Nanobody variants against a Candida glabrata protein

The target is a protein, or one domain of it, encoded on chromosome K of Candida glabrata strain CBS138.

Target sequence: MGLFSKEPKIENNRANRKKCWESRDKFFSCLDKNDILKPSDGVSKCKAENQQYETDCVSSWVKYFNEKRIVDFKREQMLKQVEEQNAKLSK

Starting nanobody: DVQLVESGGGLVQPGGSLRLSCAASESIVAFSGMAWYRQGPGEQRELVAVIRYRGSINYADSVKGRFTISRDNAKNMVYLLMSNLRPEDTAVYYCNRRGRDPWGQGTQVTVSS

Backbone model:
């Protein structure tokens, strides 16, 4: 049992998901504008957006979305390399 | 903590060339926008060149056509190739994550005949 016997329960429903997603998108947009990939690197520059995001989304979804942002970028870079190699082989 | 170590500065004659290097202590170059700044005697630090994490590049007008920023993501290195150097390029040069703390010690470039 934790120090606070329970955190406030946030029910998983459509309205709560929409609020979470909107706050995520605002924070990630701030990261993009500031040339920051990793969300942990943007907590200072995008402080208000990050605080709202972490308020509106449960912590497991914050972790998931932050990791997905990085994984998606790495996948995008990998696909670019494959496309470049295929173009060289096809020429 | 991220550490940034600049090197490659020195004394060079006008018209000469130098290549500056920046070593990062962590795998950040591929995932962070990186930039070179310089600070001349009695001057404020100014932006010289930027390479964004997706790869796009911009230069200050004063160095465009003479300086080339590049990076090696695998080695965690950023470079600044400086050509056709002028006395006004004399400064301490810093590599940085687009103005974020921390800063390195910089590397001195002196252009003098």
């Amino acid at each position: 049992m934790g120090l606070f016997s329970k955190e406030p329960k946030i029910e998983n429903n459509r309205a709560n998901r929409k609020k979470c997603w909107e706050s995520r998108d605002k924070f990630f947009s701030c990261l993009d504008k500031n040339d920051i990939l990793k969300p942990s690197d943007g907590v200072s520059k995008c402080k208000a957006e990050n605080q709202q995001y972490e308020t509106d989304c449960v912590s497991s979804w914050v972790k998931y979305f932050n990791e997905k942002r990085i994984v998606d970028f790495k996948r995008e870079q990998m696909l670019k390399q494959v496309e470049e190699q295929n173009a060289k082989l096809s020429k | 903590d991220v550490q940034l170590v600049e090197s490659g500065g020195g004394l060079v004659q006008p018209g000469g060339s130098l290549r500056l290097s920046c070593a990062a202590s962590e795998s950040i170059v591929a995932f962070s926008g990186m930039a070179w700044y310089r600070q001349g005697p009695g001057e404020q630090r100014e932006l010289v060149a930027v390479i964004r994490y997706r790869g796009s590049i911009n230069y200050a007008d004063s160095v465009k056509g003479r300086f080339t920023i590049s990076r090696d993501n695998a080695k965690n290195m950023v470079y600044l190739l400086m050509s056709n150097l002028r006395p006004e390029d004399t400064a301490v040069y810093y590599c940085n994550r687009r103005g974020r703390d921390p800063w390195g010690q910089g590397t001195q470039v002196t252009v003098s005949s």

All structures and outcomes here are computed predictions, not measurements.

The starting nanobody is the first reference. The first variant puts asparagine in place of Tyr53, phenylalanine in place of Arg54 and glutamate in place of Arg100. Tyr53 lies against the target's Asp35, Ile36, Leu37 and Phe73, while Arg54 and Arg100 form salt bridges with target Glu76 and Asp41, respectively. The variant scores far below the reference and has no reliable pose. Removing positive charges that face acidic residues probably contributes.

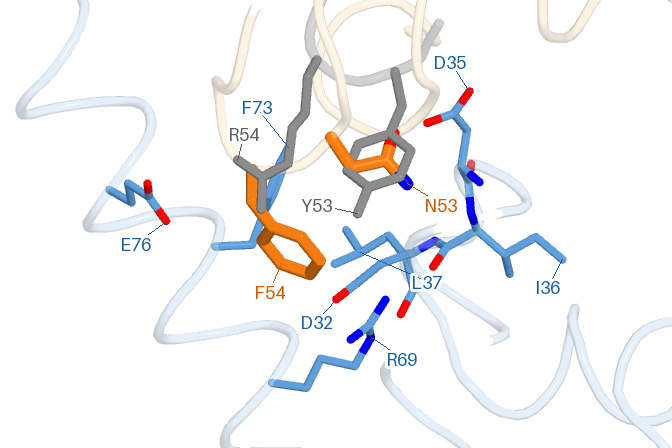
Asn53 and Phe54 near target Asp35, Phe73 and Glu76, with old side chains gray, new ones orange and target residues blue. The close-ups each come from a single predicted structure, whose polar contacts are dashed; the discussion ignores those that don't recur across predictions.

Next come histidine in place of Arg52, which rests on target Asp35, and tyrosine in place of Arg54, which meets target Phe73 and Glu76. Predicted binding is greatly reduced, and the pose is uncertain. Neither ring is likely to match arginine's attraction to a carboxylate.

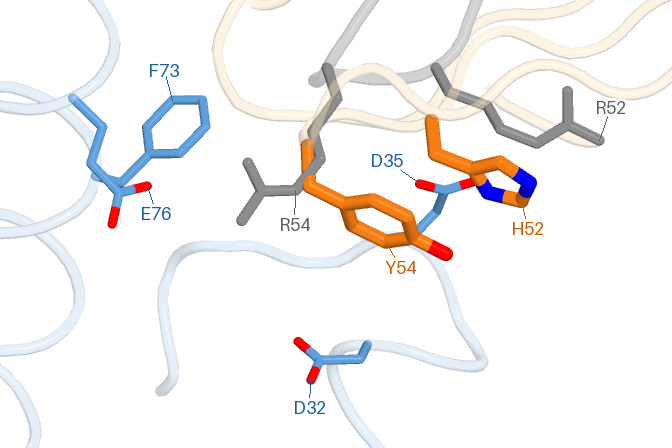
His52 and Tyr54 with target Asp35, Phe73 and Glu76.

In CDR3, asparagine goes in place of Gly99, which has no stable contact, and methionine in place of Arg100, the partner of target Asp41. Predicted binding is essentially unchanged, so the reference stays. The Asn99 backbone hydrogen-bonds to target Lys45, Met100 leans on that lysine, and binder Phe31 and Gly33 gain backbone bonds to target Leu37 and Asp35. These gains may offset the lost salt bridge.

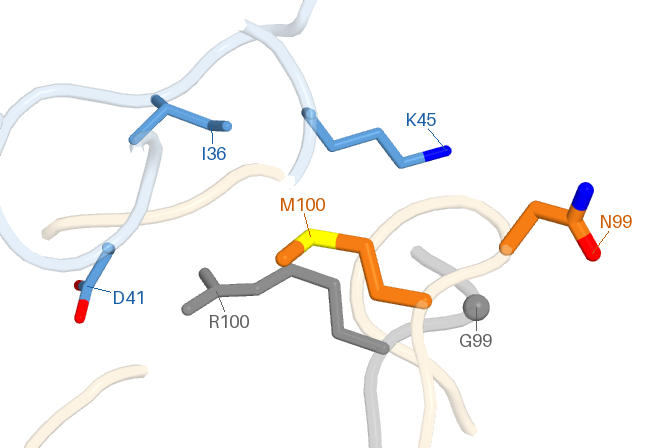
Asn99 and Met100 with target Asp41 and Lys45.

Another variant has tyrosine in place of Phe31, proline in place of Arg52 and lysine in place of Arg100. Phe31 nestles against target Leu37, Phe73 and Lys74, and the arginines meet target Asp35 and Asp41. It underperforms in silico, without a dependable pose. Proline removes a charge and may distort CDR2, though its effect is not isolated.

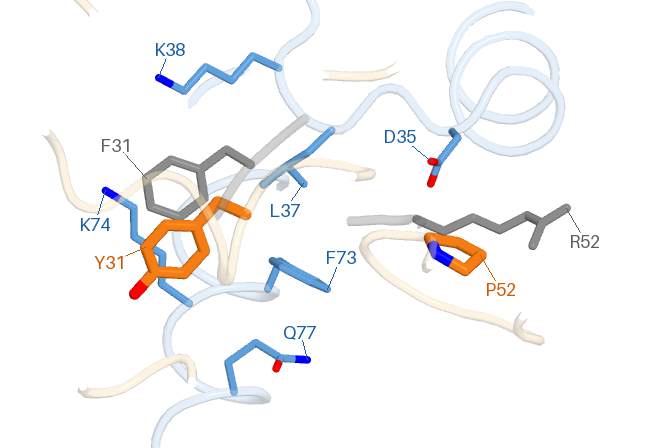
Tyr31 and Pro52 with target Asp35, Leu37, Phe73 and Lys74.

Asparagine in place of Arg52, beside target Asp35, comes with tyrosine in place of Arg97, which only grazes target Asp41. The pair is predicted to diminish binding sharply. No clear pose emerges, but losing positive charge near these aspartates is a plausible cause.

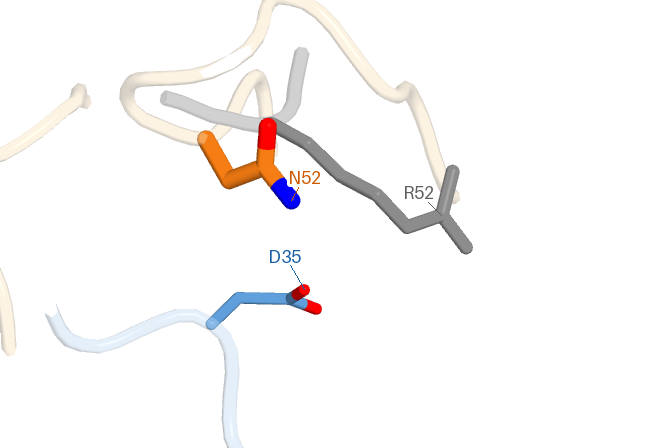
Asn52 with target Asp35.

The next variant puts glutamate in place of Gly33, phenylalanine in place of Tyr53 and asparagine in place of Arg98. All surround target Asp35: Gly33 brushes it, the Tyr53 backbone hydrogen-bonds to it, and Arg98 forms a salt bridge. The result falls far below the reference, with no settled pose. Glutamate could crowd and repel the aspartate just as its countercharge disappears.

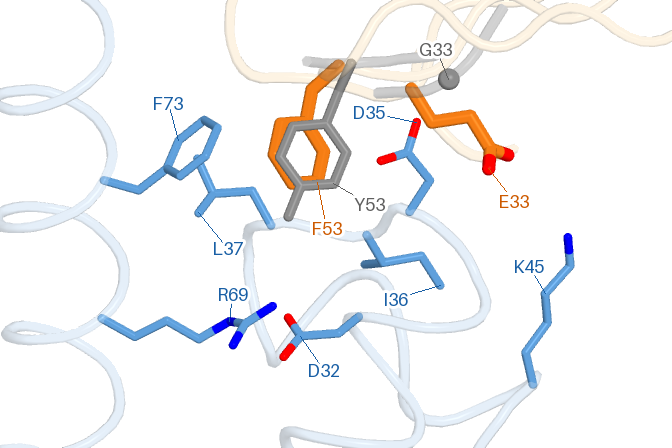
Glu33 and Phe53 with target Asp35, Leu37 and Phe73.

Serine now goes in place of Ala30, which skims target Phe73, with tyrosine in place of both Phe31, on target Leu37, Phe73 and Lys74, and Arg98, paired with target Asp35. This variant outperforms the reference in silico and replaces it, carrying all three changes forward. Ser30 and Tyr31 keep their predecessors' contacts, while Tyr98 lies against target Asp35 and hydrogen-bonds to it. That fit may suit the site better than the salt bridge, but the credit cannot be divided.

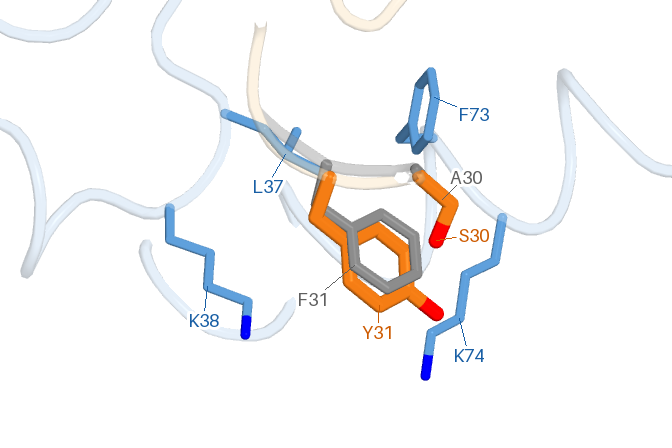
Ser30 and Tyr31 with target Leu37, Phe73 and Lys74.

On this background come histidine in place of Ser27, phenylalanine in place of Tyr31 and isoleucine in place of Arg52. Ser27 has no lasting contact, Tyr31 covers the target's Leu37 and Phe73 patch, and Arg52 meets its Asp35. Predicted binding drops steeply, leaving the pose unresolved. Since the starting design accommodates Phe31, suspicion falls on isoleucine, a nonpolar group beside a charge.

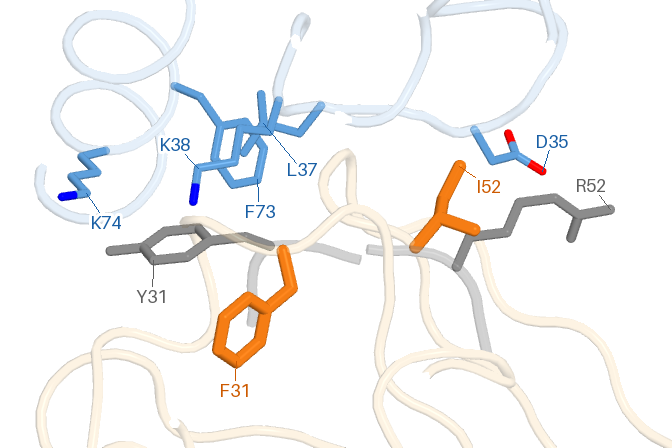
Phe31 and Ile52 with target Asp35, Leu37 and Phe73.

Glycine in place of Ser30, at the edge of target Phe73, accompanies threonine in place of Arg54, which touches target Phe73 and pairs with Glu76, though near the target's positive Lys80. The variant scores far below the reference and cannot be placed reliably. Threonine is uncharged and probably too short to reach the glutamate, and glycine may loosen CDR1.

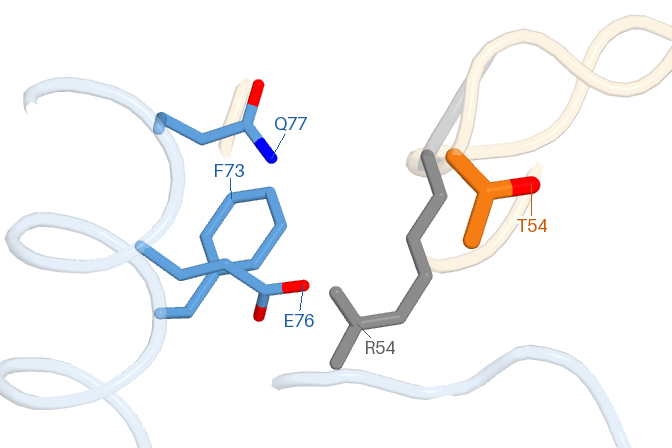
Thr54, with the variant laid onto the reference pose, near target Phe73, Glu76 and Gln77.

The following variant has threonine in place of Asn58, which makes no regular contact, and methionine in place of Arg100, which in this reference simply rests against target Asp41. Predicted binding is reduced. Met100 finds no steady partner, and Tyr98 loses its hydrogen bond to target Asp35, although the binder's Gly33 backbone gains one. The lost contacts seem to outweigh that gain.

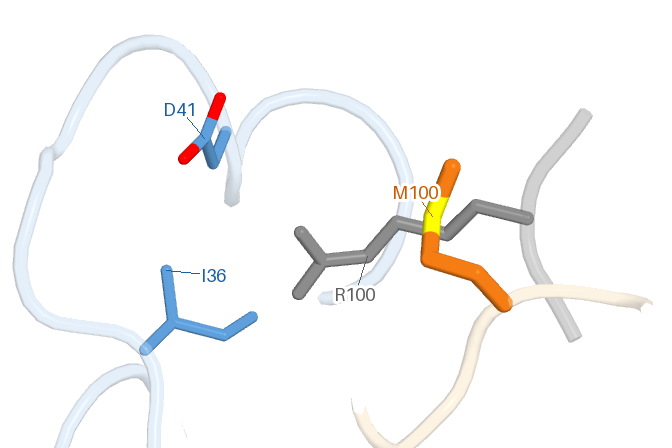
Met100 with target Ile36 and Asp41.

Aspartate in place of Ser32, which lacks a stable partner, is paired with phenylalanine in place of Tyr98, which hydrogen-bonds to target Asp35. The combination underperforms badly in silico and yields no trustworthy pose. Added negative charge near an acidic surface, the missing hydroxyl, or both could be responsible.

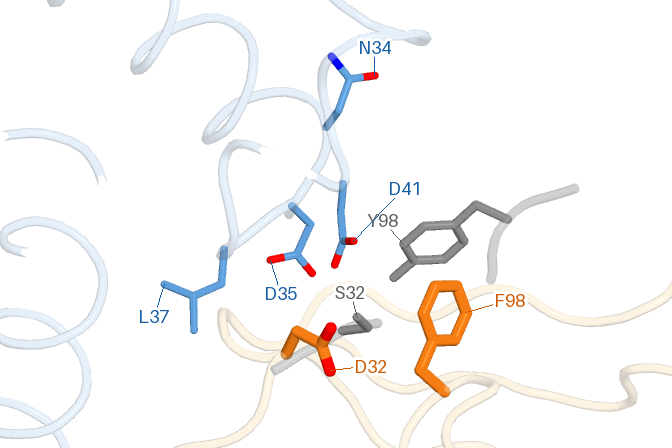
Asp32 and Phe98 with target Asn34, Asp35, Leu37 and Asp41.

Arginine in place of the same Ser32 comes with lysine in place of Arg100, the neighbor of target Asp41. These changes are predicted to diminish binding greatly, and the pose is unclear. The earlier contacts do not explain this, since lysine keeps the charge, though position 32 may have little room.

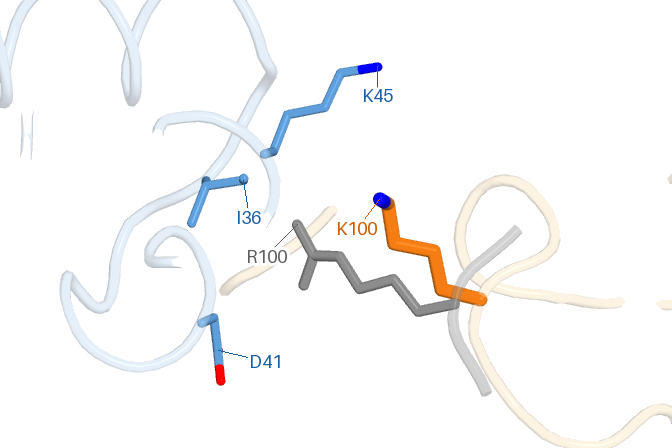
Lys100 with target Ile36, Asp41 and Lys45.

Next are arginine in place of Ser27, tryptophan in place of Tyr53 and lysine in place of Arg54. Ser27 has no steady partner, Tyr53 spans target Asp35, Ile36, Leu37 and Phe73, and Arg54 reaches target Phe73 and Glu76. The variant scores far lower, with no convincing pose. Even conservative changes alter shape: tryptophan may be too large, and lysine lacks the flat end that lets arginine lie against a ring.

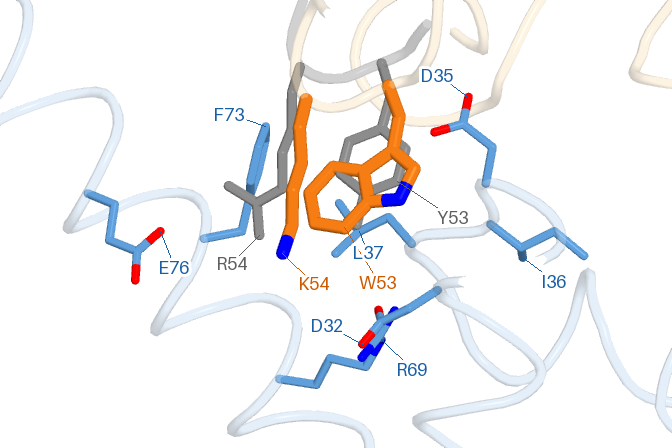
Trp53 and Lys54 with target Asp35, Leu37, Phe73 and Glu76.

Leucine goes in place of Ser32, alanine in place of Gly33 and aspartate in place of Tyr98. Ser32 has no consistent contact, while Gly33 grazes target Asp35 and Tyr98 bonds to it. Predicted binding is much reduced, and the binder's placement is uncertain. Asp98 would probably repel the target's aspartate, and extra bulk at 32 and 33 may hinder CDR1's approach.

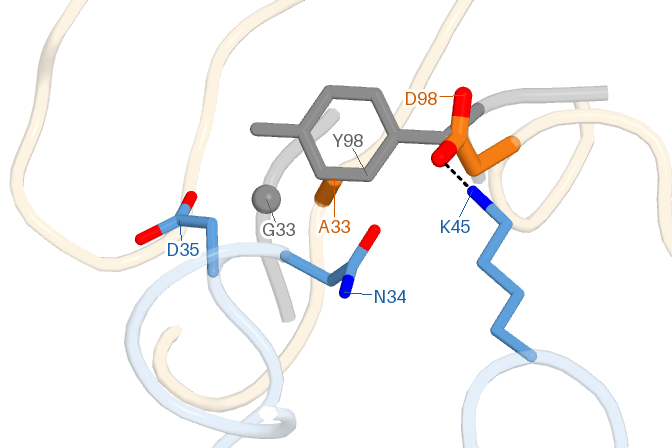
Ala33 and Asp98 with target Asn34, Asp35 and Lys45.

Methionine in place of Tyr31, which covers target Leu37, Phe73 and Lys74, joins tyrosine in place of Arg97, on the fringe of target Asp41. This variant underperforms by a wide margin in silico, with no dependable pose. A flexible chain may fit worse than a ring, but Tyr97 also appears in an earlier large loss, so either could matter.

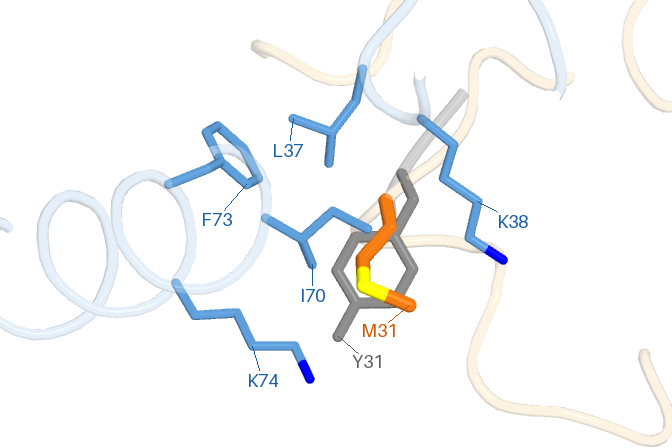
Met31 with target Leu37, Phe73 and Lys74.

Another variant puts phenylalanine in place of Tyr31 and glycine in place of Tyr53, both of which touch target Leu37 and Phe73. It scores far below the reference and has no clear pose. Deleting the side chain at 53 probably leaves this hydrophobic patch poorly covered.

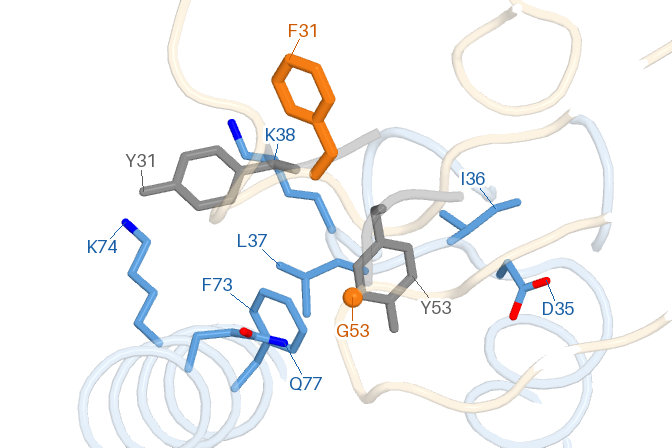
Phe31 and Gly53 with target Asp35, Leu37 and Phe73.

Leucine in place of Tyr53, on that same patch, comes with lysine in place of Tyr98, on target Asp35. Predicted binding is about the same, and the reference is kept. Leu53 retains the backbone bond to target Asp35 and all the packing except that on target Ile36. Lys98 and binder Arg52 form salt bridges with the aspartate, and binder Tyr31 and Gly33 gain backbone bonds to the target. A ring at 53 thus appears dispensable, at least alongside Lys98.

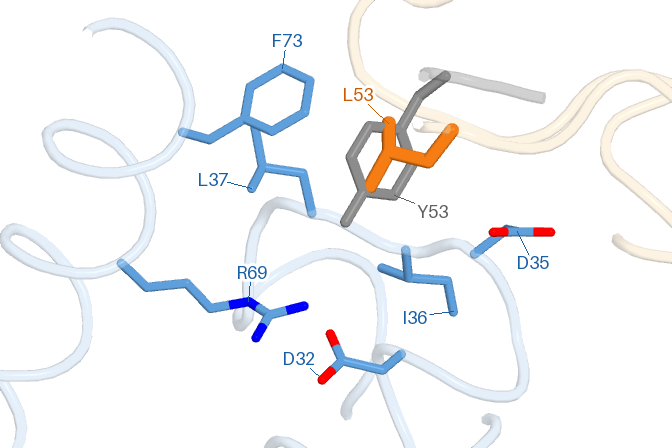
Leu53 with target Asp35, Ile36, Leu37 and Phe73.

Asparagine in place of Gly99, which has no stable contact, and methionine in place of Arg100, against target Asp41, are now tried on the current reference. The pair is predicted to boost binding and is carried forward. Asn99 hydrogen-bonds to target Asn34 and, through its backbone, to target Lys45, against which Met100 settles. Binder Tyr31 and Gly33 gain backbone bonds to target Leu37 and Asp35, while Tyr98 leaves that aspartate. The bond to target Asn34, not seen when this pair made no difference earlier, may help explain why the background matters.

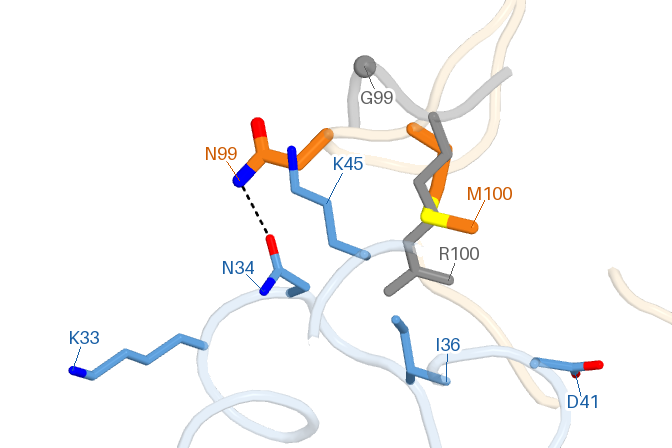
Asn99 and Met100, with the old binder laid onto the new pose, near target Asn34, Asp41 and Lys45.

This variant, with Ser30, Tyr31, Tyr98, Asn99 and Met100, is the best overall. It scores far above the starting nanobody, and its interface is predicted with moderate confidence.

Final nanobody: DVQLVESGGGLVQPGGSLRLSCAASESIVSYSGMAWYRQGPGEQRELVAVIRYRGSINYADSVKGRFTISRDNAKNMVYLLMSNLRPEDTAVYYCNRYNMDPWGQGTQVTVSS

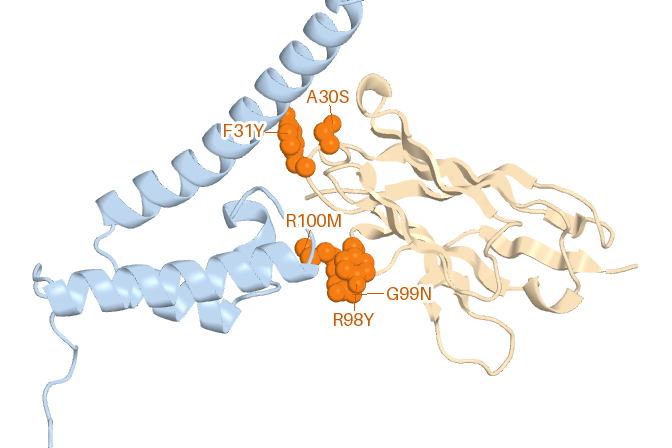
The final complex, with the target pale blue, the binder pale orange and side chains that differ from the start as orange spheres.

The predictions favor a binder that hydrogen-bonds along the target's loop from Asp35 to Leu37 and covers its Leu37 and Phe73 patch. That suggests an aromatic residue at binder position 31, glycine at 33, and tyrosine at 53, or leucine when paired with Lys98. They also favor keeping Arg52 beside target Asp35 and Arg54 against target Phe73 and Glu76. In CDR3, the preferred combination is Tyr98 and polar Asn99 at target Asn34, with nonpolar Met100 along target Lys45.

Predicted binding suffers in variants that replace binder Arg52, Arg54 or Arg97, enlarge Ser32 or Gly33, put a very small or very large residue at 53, or bring acidic side chains near target Asp35 and Asp41. Because every variant combines changes, these preferences are inferences, and a combination that is neutral on one background can still be favored on another.